# Nanobody mutations against a RecA/RadA family phage recombinase

The target, a RecA/RadA family phage recombinase from Eubacteriales (possibly one domain of it): MATYLGTTINESPTINLEAGEDIQEAQGKAVIISGGLAITATAGANAIGIIPLSEDEEIKKGSDVTVQVKDIGAWVAGAKIVIGDELTSDADGFAVKAAAGNFITAVALTAAAEAGTIIRVQLIKAGYKA

The starting nanobody: EVQLLESGGGEVQPGGSLRLSCAASGFTFSSHVMSWYRQAPGKQREWVSTIDTGGFTFYAESVKGRFTISRDNAKNTLYLQMSSLRAEDTAVYYCATGEGQKAPFRKRYVKYWGQGTLVTVKP

A model of the two together, with the target as the first chain:
């Protein structure tokens, strides 16, 4: 009997936030809350979640942005990623292997050979990478 | 030479179904993430659906529950099963892929486009 990783098990919980900036390339991008508003996550930041791939490519400042905050998500890789890597955001809100001092937003369930690949991740709240 | 050739478009009544095909050649089909796009008259080309190399599927909100993307790696063919068609689905549908493993749900990651196949849903 085989078990597949990376399969969406259930529709995952999302929240709506107001966008604090125009968000470009929004699909599969991590966001933070700043001043009560959603903006693109910065490098190593404590991201609240990931914008689902079903969203618009551009989200205008002041519009609703849907953010997946729990369970298995789809995150765009910002670099090479190995299954099991603890992940944080790069400067563009995309997944990279966390370095010491970064917040850990997710663990990789699939690999990326290069930036621009979709990976499946388990969203977590693990705090800082040691 | 990379080639993507769509087929299966046509006229259909509202509520009808169509199945689009995209025959791919010139690259290792099984190693590429594949997408469908569509372009309605007077509008920009918009993303419809993506299927990754592991067979996982993603859909634009406007087509969720009505369209099903699939692939047959043995036949180098991408499919889009469309059902419950509406007038707003009228568009030229394009098969798309990027360079390497880049995911073509973003237009800037698309390197190769097919010629398109017209789907018309009568009002």
């Amino acid at each position: 009997m085989a078990t597949y990783l990376g399969t969406t098990i259930n529709e995952s919980p999302t929240i709506n936030l107001e966008a604090g900036e125009d968000i470009q390339e929004a699909q599969g991008k991590a966001v933070i809350i700043s001043g009560g508003l959603a903006i693109t996550a910065t490098a190593g930041a404590n991201a609240i979640g990931i914008i689902p791939l079903s969203e618009d490519e551009e989200i205008k400042k002041g519009s609703d942005v849907t953010v997946q905050v729990k369970d298995i998500g789809a995150w765009v890789a910002g670099a090479k990623i190995v299954i099991g890597d603890e992940l944080t955001s790069d400067a563009d809100g995309f997944a990279v292997k966390a370095a010491a001092g970064n917040f850990i937003t997710a663990v990789a369930l699939t690999a990326a050979a290069e930036a621009g690949t979709i990976i499946r991740v388990q969203l977590i709240k693990a705090g800082y990478k040691a | 030479e990379v080639q993507l050739l769509e087929s299966g478009g046509g006229e259909v009544q509202p509520g009808g179904s169509l199945r689009l095909s995209c025959a791919a050649s010139g690259f290792t089909f099984s190693s590429h993430v594949m997408s469908w796009y569509r372009q309605a008259p007077g509008k920009q080309r918009e993303w419809v659906s993506t299927i990754d190399t592991g067979g996982f599927t993603f859909y634009a909100e406007s087509v969720k529950g009505r369209f099903t993307i699939s692939r047959d790696n043995a036949k180098n063919t991408l499919y889009l099963q469309m059902s419950s068609l509406r007038a707003e689905d009228t568009a030229v549908y394009y098969c798309a892929t990027g360079e390497g493993q880049k995911a073509p749900f973003r237009k800037r990651y698309v390197k190769y486009w097919g010629q398109g196949t017209l789907v018309t849903v009568k009002p």

The target site combines hydrophobic side chains (Leu53, Val76, Phe94, Ile118), acidic loop residues (including Glu25, Glu57, Asp92 and Glu114) and accessible backbone around Gln27 and Gly116. The binder meets it mainly through CDR2 and CDR3. Numbering is sequential along each chain and follows no antibody scheme.

All structures and binding effects here are computed rather than measured. Every mutation is in the binder, and each design is built from and compared with the working design, the best one so far.

## Arginine for Phe58, serine for Arg106

Phe58 in CDR2 rests on target Leu53, Ala74 and Ile118. Arg106 in CDR3 hydrogen-bonds to the backbone of target Glu25 and Gln27 and lies against Glu25, Val76 and Phe94. With arginine and serine in their respective places, is predicted binding tighter or looser?

Far looser. No reliable pose emerges, so the two mutations' effects cannot be traced.

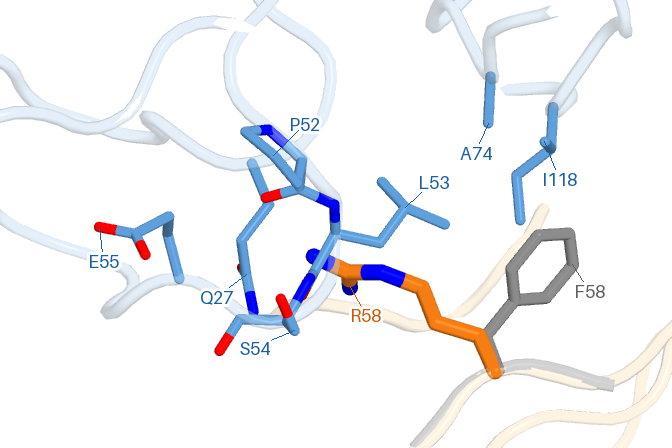
Arginine in place of Phe58, overlaid on the earlier pose near target Leu53, Ala74 and Ile118, with the old side chain gray, the new orange and the target blue. Throughout, dashed lines are the polar contacts of just the one model drawn; only those that persist from model to model count as bonds in the text.

## Tyrosine for Phe58, valine for Pro104

Phe58 covers target Leu53, Ala74 and Ile118, while Pro104 in CDR3 has no steady partner. True or false: with tyrosine at 58 and valine at 104, predicted binding weakens?

False; it improves greatly, and this becomes the working design. Tyr58 keeps target Leu53 and Ile118, and Val104 makes no lasting contact. The contacts do not explain the gain, and neither mutation can be credited alone.

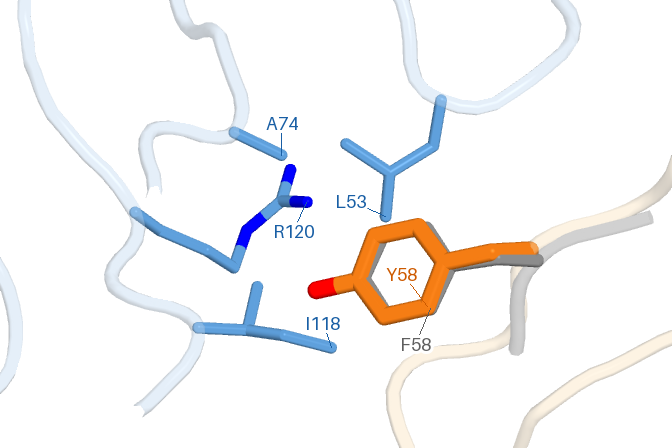
Tyrosine in place of Phe58, beside target Leu53, Ala74, Ile118 and Arg120.

## Prolines for Phe56 and Tyr58

In CDR2, Phe56 leans on target Arg120, and Tyr58 on target Leu53 and Ile118. Does proline at both positions leave predicted affinity intact?

No, it drops sharply. Pro56 only grazes the target, Pro58 retains just target Leu53, and binder framework residues Trp47 and Glu61 lose contacts. The prolines may distort the backbone as well as removing aromatic surface.

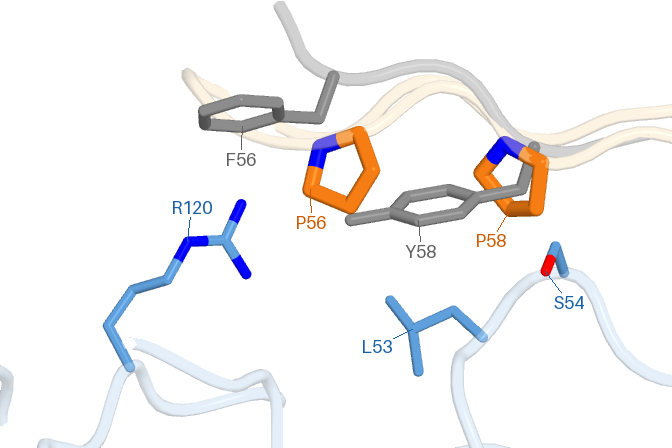
Prolines in place of Phe56 and Tyr58 near target Leu53, Ser54 and Arg120, with the old binder overlaid on the new pose.

## Serine for Gln101, histidine for Arg108

In CDR3, Gln101 brushes target Gly116 and Thr117, and Arg108 forms a salt bridge with target Glu25. Does predicted binding rise with serine at 101 and histidine at 108?

No, it falls steeply. Ser101 hydrogen-bonds to target Thr117, but His108 scarcely reaches target Glu25. The lost salt bridge probably outweighs the new bond.

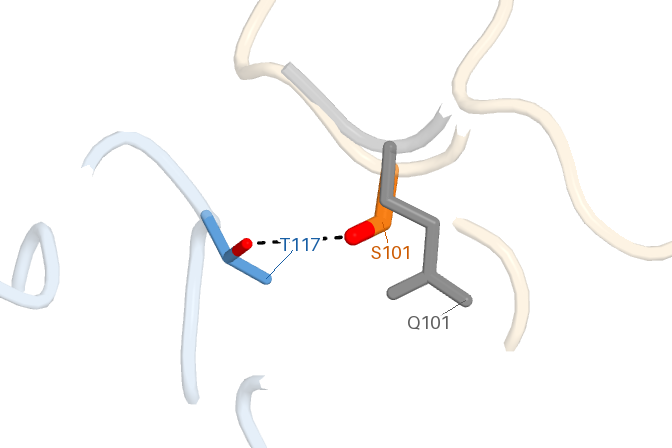
Serine in place of Gln101, beside target Thr117.

## Isoleucine for Phe105

Phe105 in CDR3 nestles among target Gln27, Leu53, Val76 and Ile118. Is the design with isoleucine here a tighter or a looser binder?

Looser, by prediction. Ile105 keeps target Gln27 and Leu53 but loses Val76 and Ile118, and binder Glu61 comes near the like-charged target Glu55. The smaller side chain apparently cannot span the patch, despite being hydrophobic.

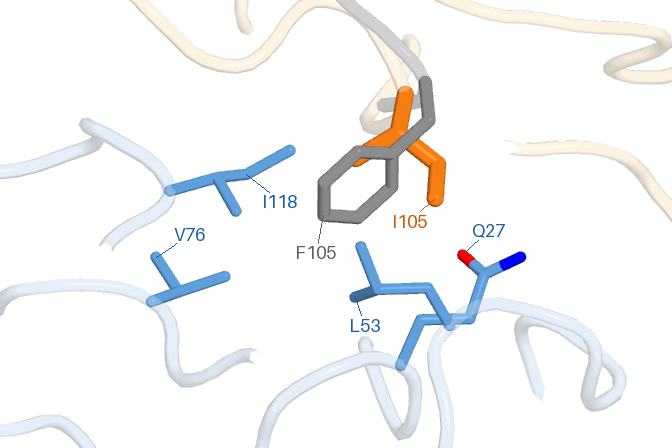
Isoleucine in place of Phe105, among target Gln27, Leu53, Val76 and Ile118.

## Tyrosine for Lys102

Lys102 in CDR3 lies along target Glu114 and Gly116 and hydrogen-bonds to the backbone of target Ala115. True or false: with tyrosine in its place, the nanobody is predicted to bind less well?

True, much less well. The complex has no dependable pose, though one possibility is that a bulky ring fits poorly against this stretch of backbone.

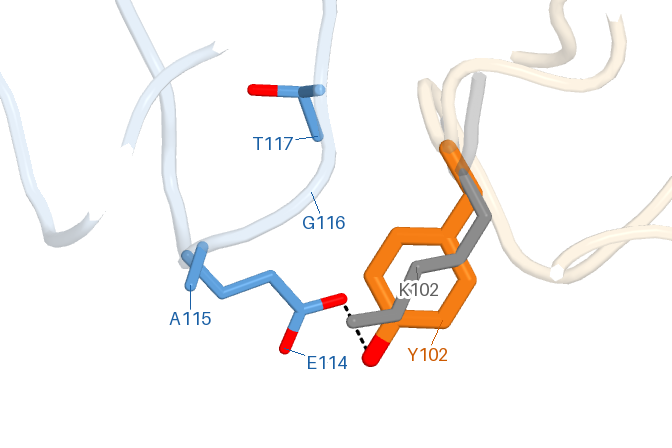
Tyrosine in place of Lys102, near target Glu114 through Thr117.

## Methionine for Tyr58, phenylalanine for Tyr59

Tyr58 rests on target Leu53 and Ile118, while its CDR2 neighbour Tyr59 skims target Ser54. Do methionine at 58 and phenylalanine at 59 preserve modelled affinity?

No, it drops greatly. The binder cannot be placed with confidence, which leaves the cause unresolved.

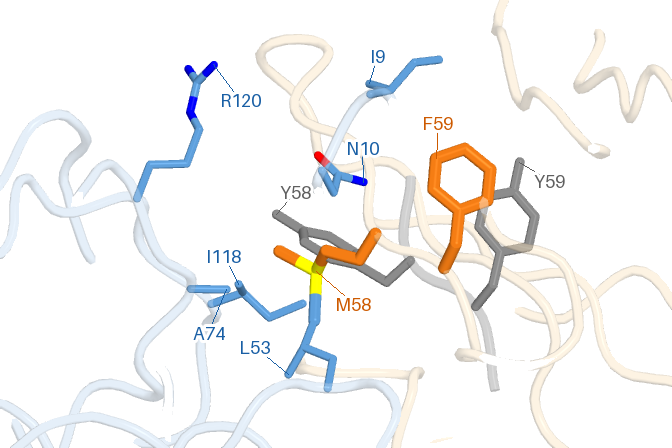
Methionine and phenylalanine in place of Tyr58 and Tyr59, with target Leu53, Ala74 and Ile118.

## Histidine for Arg106

Arg106 hydrogen-bonds to the backbone of target Glu25 and Gln27 and presses on Glu25 and Phe94. Does predicted binding rise with histidine in its place?

Yes, it rises, and His106 joins the working design. It keeps those contacts and also fits against target Gln27. Binder Lys107 gains a backbone hydrogen bond to target Glu57, while binder Ala103 leaves target Ile118. A compact polar ring seems to suit this spot, and arginine's charge appears dispensable.

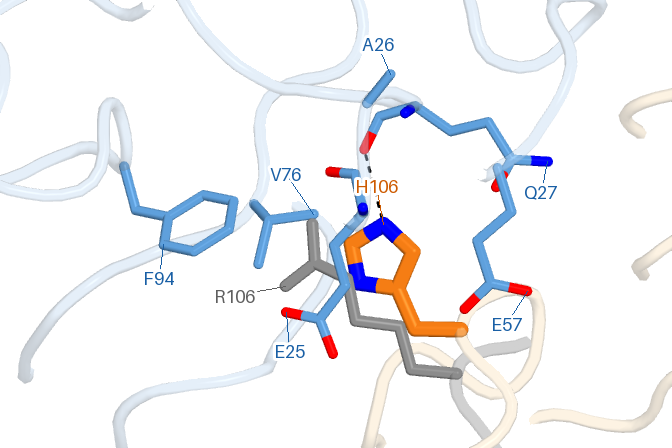
Histidine in place of Arg106, among target Glu25, Gln27, Glu57 and Phe94.

## Tryptophan for Tyr59, glutamine for Arg108

Tyr59 lightly touches target Ser54, and Arg108 pairs with target Glu25. With tryptophan at 59 and glutamine at 108, is computed binding tighter or looser?

Much looser. Trp59 makes only glancing contacts, and Gln108 trades the salt bridge for a hydrogen bond. The missing charge is a likely cause, although tryptophan may contribute.

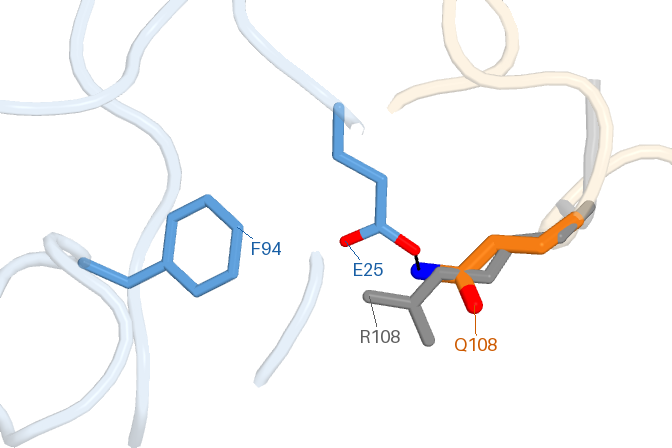
Glutamine in place of Arg108, near target Glu25 and Phe94.

## Glycine for Phe56, serine for Phe105

Phe56 meets target Arg120, and Phe105 spans target Gln27, Leu53, Val76 and Ile118. True or false: glycine at 56 and serine at 105 weaken predicted binding?

True, by a wide margin. No trustworthy pose remains, plausibly because removing both rings takes away too much hydrophobic surface.

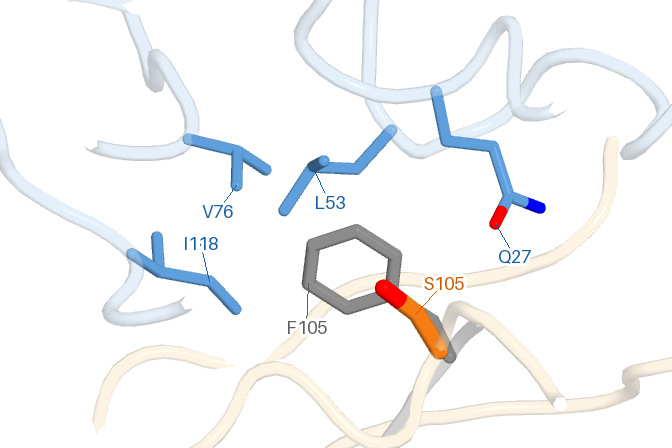
Serine in place of Phe105, with target Gln27, Leu53, Val76 and Ile118.

## Phenylalanine for Tyr59, serine for Phe105

Tyr59 grazes target Ser54, while Phe105 fills the patch around target Val76. Does expected affinity survive phenylalanine at 59 and serine at 105?

No, it falls heavily. Phe59 still grazes target Ser54, but Ser105 hardly meets the patch, and binder His106 loses its hold on target Glu25. Losing the ring at 105 probably unsettles its neighbours, though this design does not isolate that mutation.

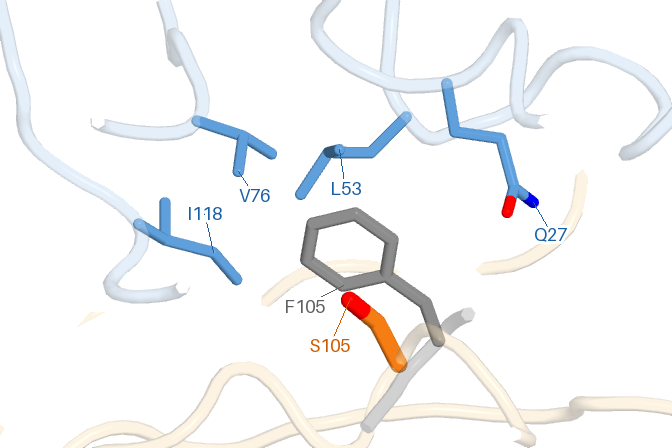
Serine in place of Phe105, near target Gln27, Leu53, Val76 and Ile118.

## Glycine for Arg108, asparagine for Tyr109

Arg108 bridges to target Glu25, and Tyr109 in CDR3 lies over target Gly116. Does modelled binding rise with glycine at 108 and asparagine at 109?

No, it falls. Both new residues make only faint contact, and binder Lys102 loses a salt bridge with target Glu114. Reduced charge pairing and packing may both matter.

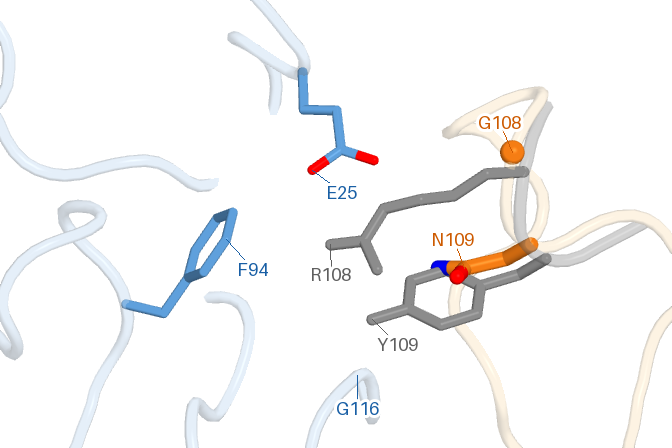
Glycine and asparagine in place of Arg108 and Tyr109, near target Glu25, Phe94 and Gly116.

## Glycine for Phe56, serine for His106

Phe56 leans on target Arg120, while His106 bonds to the backbone of target Glu25 and Gln27 and meets Phe94. Do glycine at 56 and serine at 106 make a tighter or a looser binder?

A far looser one is predicted. Gly56 has no stable contact, Ser106 loses the backbone bonds, and binder Lys107 releases target Glu57. Serine is probably too short here, though glycine may share the blame.

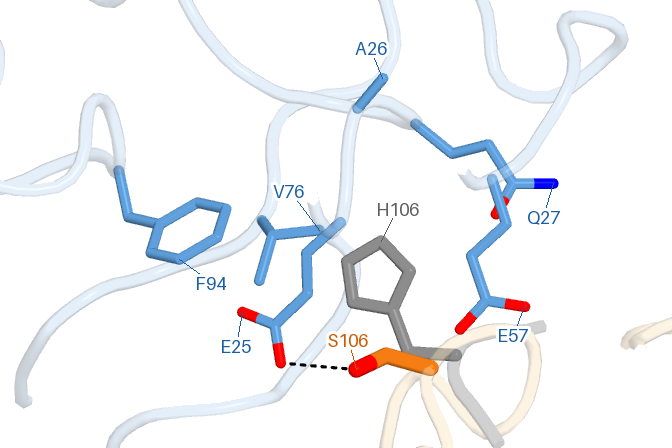
Serine in place of His106, among target Glu25, Gln27, Glu57 and Phe94.

## Leucine for Gln101, threonine for Lys102

Gln101 skims target Gly116 through Ile118. Lys102 forms a salt bridge with target Glu114 and bonds to the backbone of target Ala115. True or false: with leucine at 101 and threonine at 102, predicted binding suffers?

False; it improves, and both mutations enter the working design. The pose shifts, and Leu101 makes a backbone-to-backbone hydrogen bond with target Ile118, while Thr102 touches only lightly. Binder Ala103 settles on target Val76 and Ile118, and binder Trp47 and Phe56 leave target Leu53 and Arg120, respectively. The gain may come from this reseating, and cannot be assigned to either mutation alone.

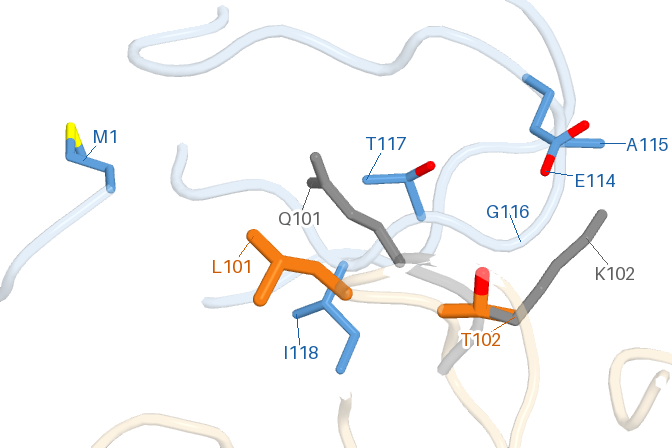
Leucine and threonine in place of Gln101 and Lys102, along target Glu114 through Ile118.

## Asparagine for Arg108

Arg108 now forms salt bridges with target Glu25 and Asp92. Does asparagine in its place leave computed affinity intact?

No, it drops. Asn108 offers only a hydrogen bond to target Glu25, and binder His106 and Tyr109 lose contacts with target Glu57 and Phe94, respectively. A neutral amide seems a poor substitute for positive charge beside these acids.

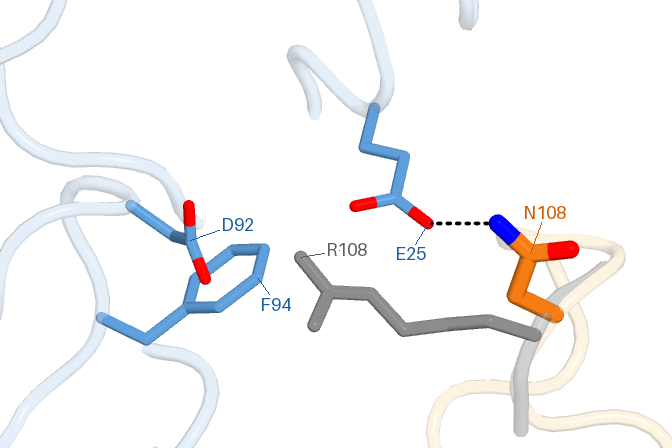
Asparagine in place of Arg108, near target Glu25, Asp92 and Phe94.

## Glycine for Arg108, histidine for Tyr109

Arg108 pairs with target Glu25 and Asp92, and Tyr109 now covers target Phe94, Ala115 and Gly116. Does predicted binding rise with glycine at 108 and histidine at 109?

No, it falls sharply, and the pose is uncertain. Glycine cannot form the salt bridges, which may account for part of the loss.

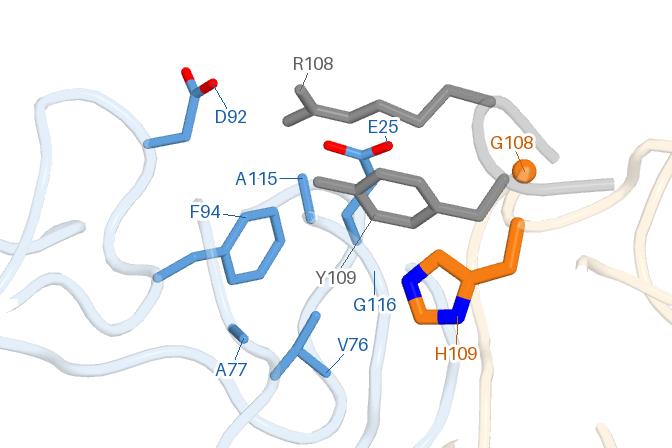
Glycine and histidine in place of Arg108 and Tyr109, overlaid on the earlier pose near target Glu25, Asp92, Phe94 and Gly116.

## Isoleucine for Tyr58

In the shifted pose, Tyr58 rests on target Leu53 and Ser54. Is binding tighter or looser with isoleucine here?

Neither; predicted affinity is about the same, and the working design keeps tyrosine. Ile58 meets the same residues, suggesting that this pose does not require a ring at 58.

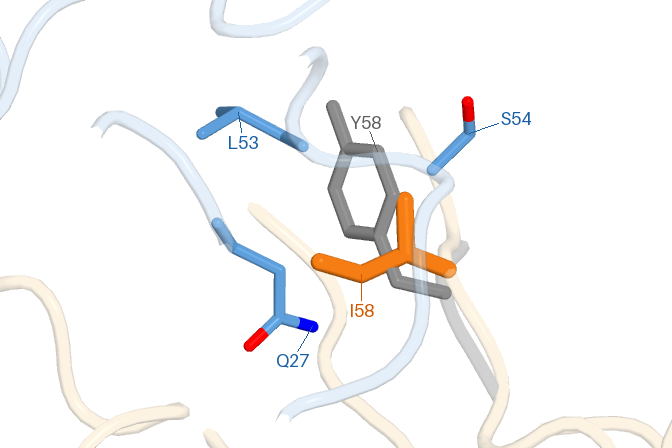
Isoleucine in place of Tyr58, beside target Gln27, Leu53 and Ser54.

## Histidine for Arg108

Arg108 lies against target Glu25 and pairs its charge with both that residue and target Asp92. True or false: with histidine in its place, the nanobody is expected to bind less well?

True, predicted binding weakens. His108 hydrogen-bonds to target Glu25 but forms neither salt bridge, probably because it is shorter and mostly uncharged.

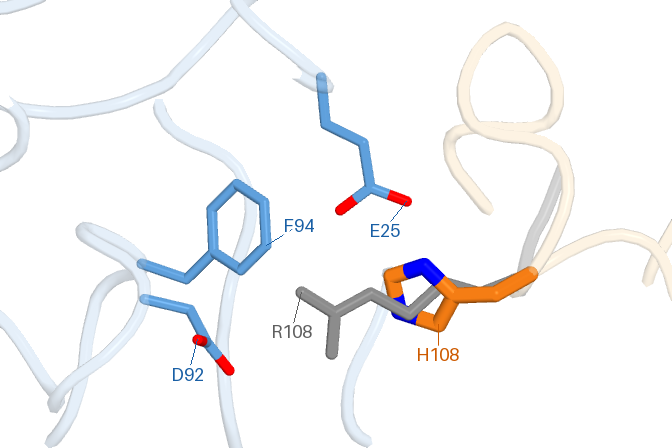
Histidine in place of Arg108, near target Glu25, Asp92 and Phe94.

## What this target wants from a binder

The best design carries Tyr58, Leu101, Thr102, Val104 and His106, and is predicted to bind far better than the start, with a confidently modelled interface.

Its sequence: EVQLLESGGGEVQPGGSLRLSCAASGFTFSSHVMSWYRQAPGKQREWVSTIDTGGFTYYAESVKGRFTISRDNAKNTLYLQMSSLRAEDTAVYYCATGEGLTAVFHKRYVKYWGQGTLVTVKP

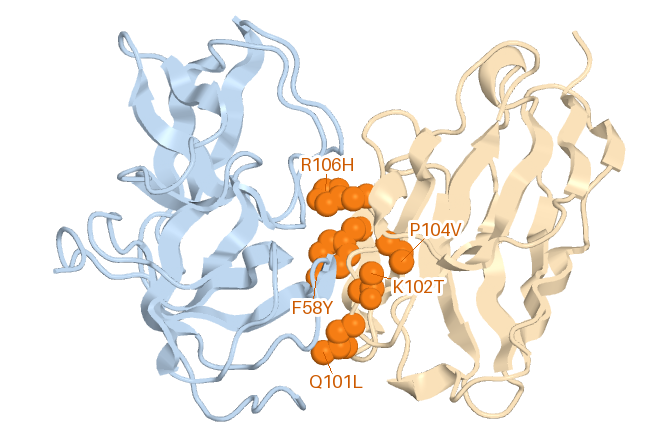
The whole final complex, with the target pale blue, the binder pale orange and side chains that differ from the start as orange spheres.

The predictions favor an interface carried by CDR3, especially binder positions 105, 106 and 108. They prefer a broad hydrophobic ring at 105, where phenylalanine spans target Leu53, Val76 and Ile118. At 106 they favor a side chain that bonds to the backbone of target Glu25 and Gln27 while meeting Phe94, with histidine ahead of arginine. At 108 they favor arginine's long, positive side chain facing target Glu25 and Asp92.

Evidence for the supporting positions comes mostly from paired mutations. Binder Leu101 and Thr102 are favored together, as are Tyr58 and Val104, although isoleucine serves about equally at 58 in the final pose. Binder Tyr109 adds a ring over target Phe94 and Gly116, but is never tested alone.

The predictions argue against shrinking binder Phe105, removing the charge at 108 or putting tyrosine at 102. Designs with serine at 106, or prolines at 56 and 58, also fare poorly.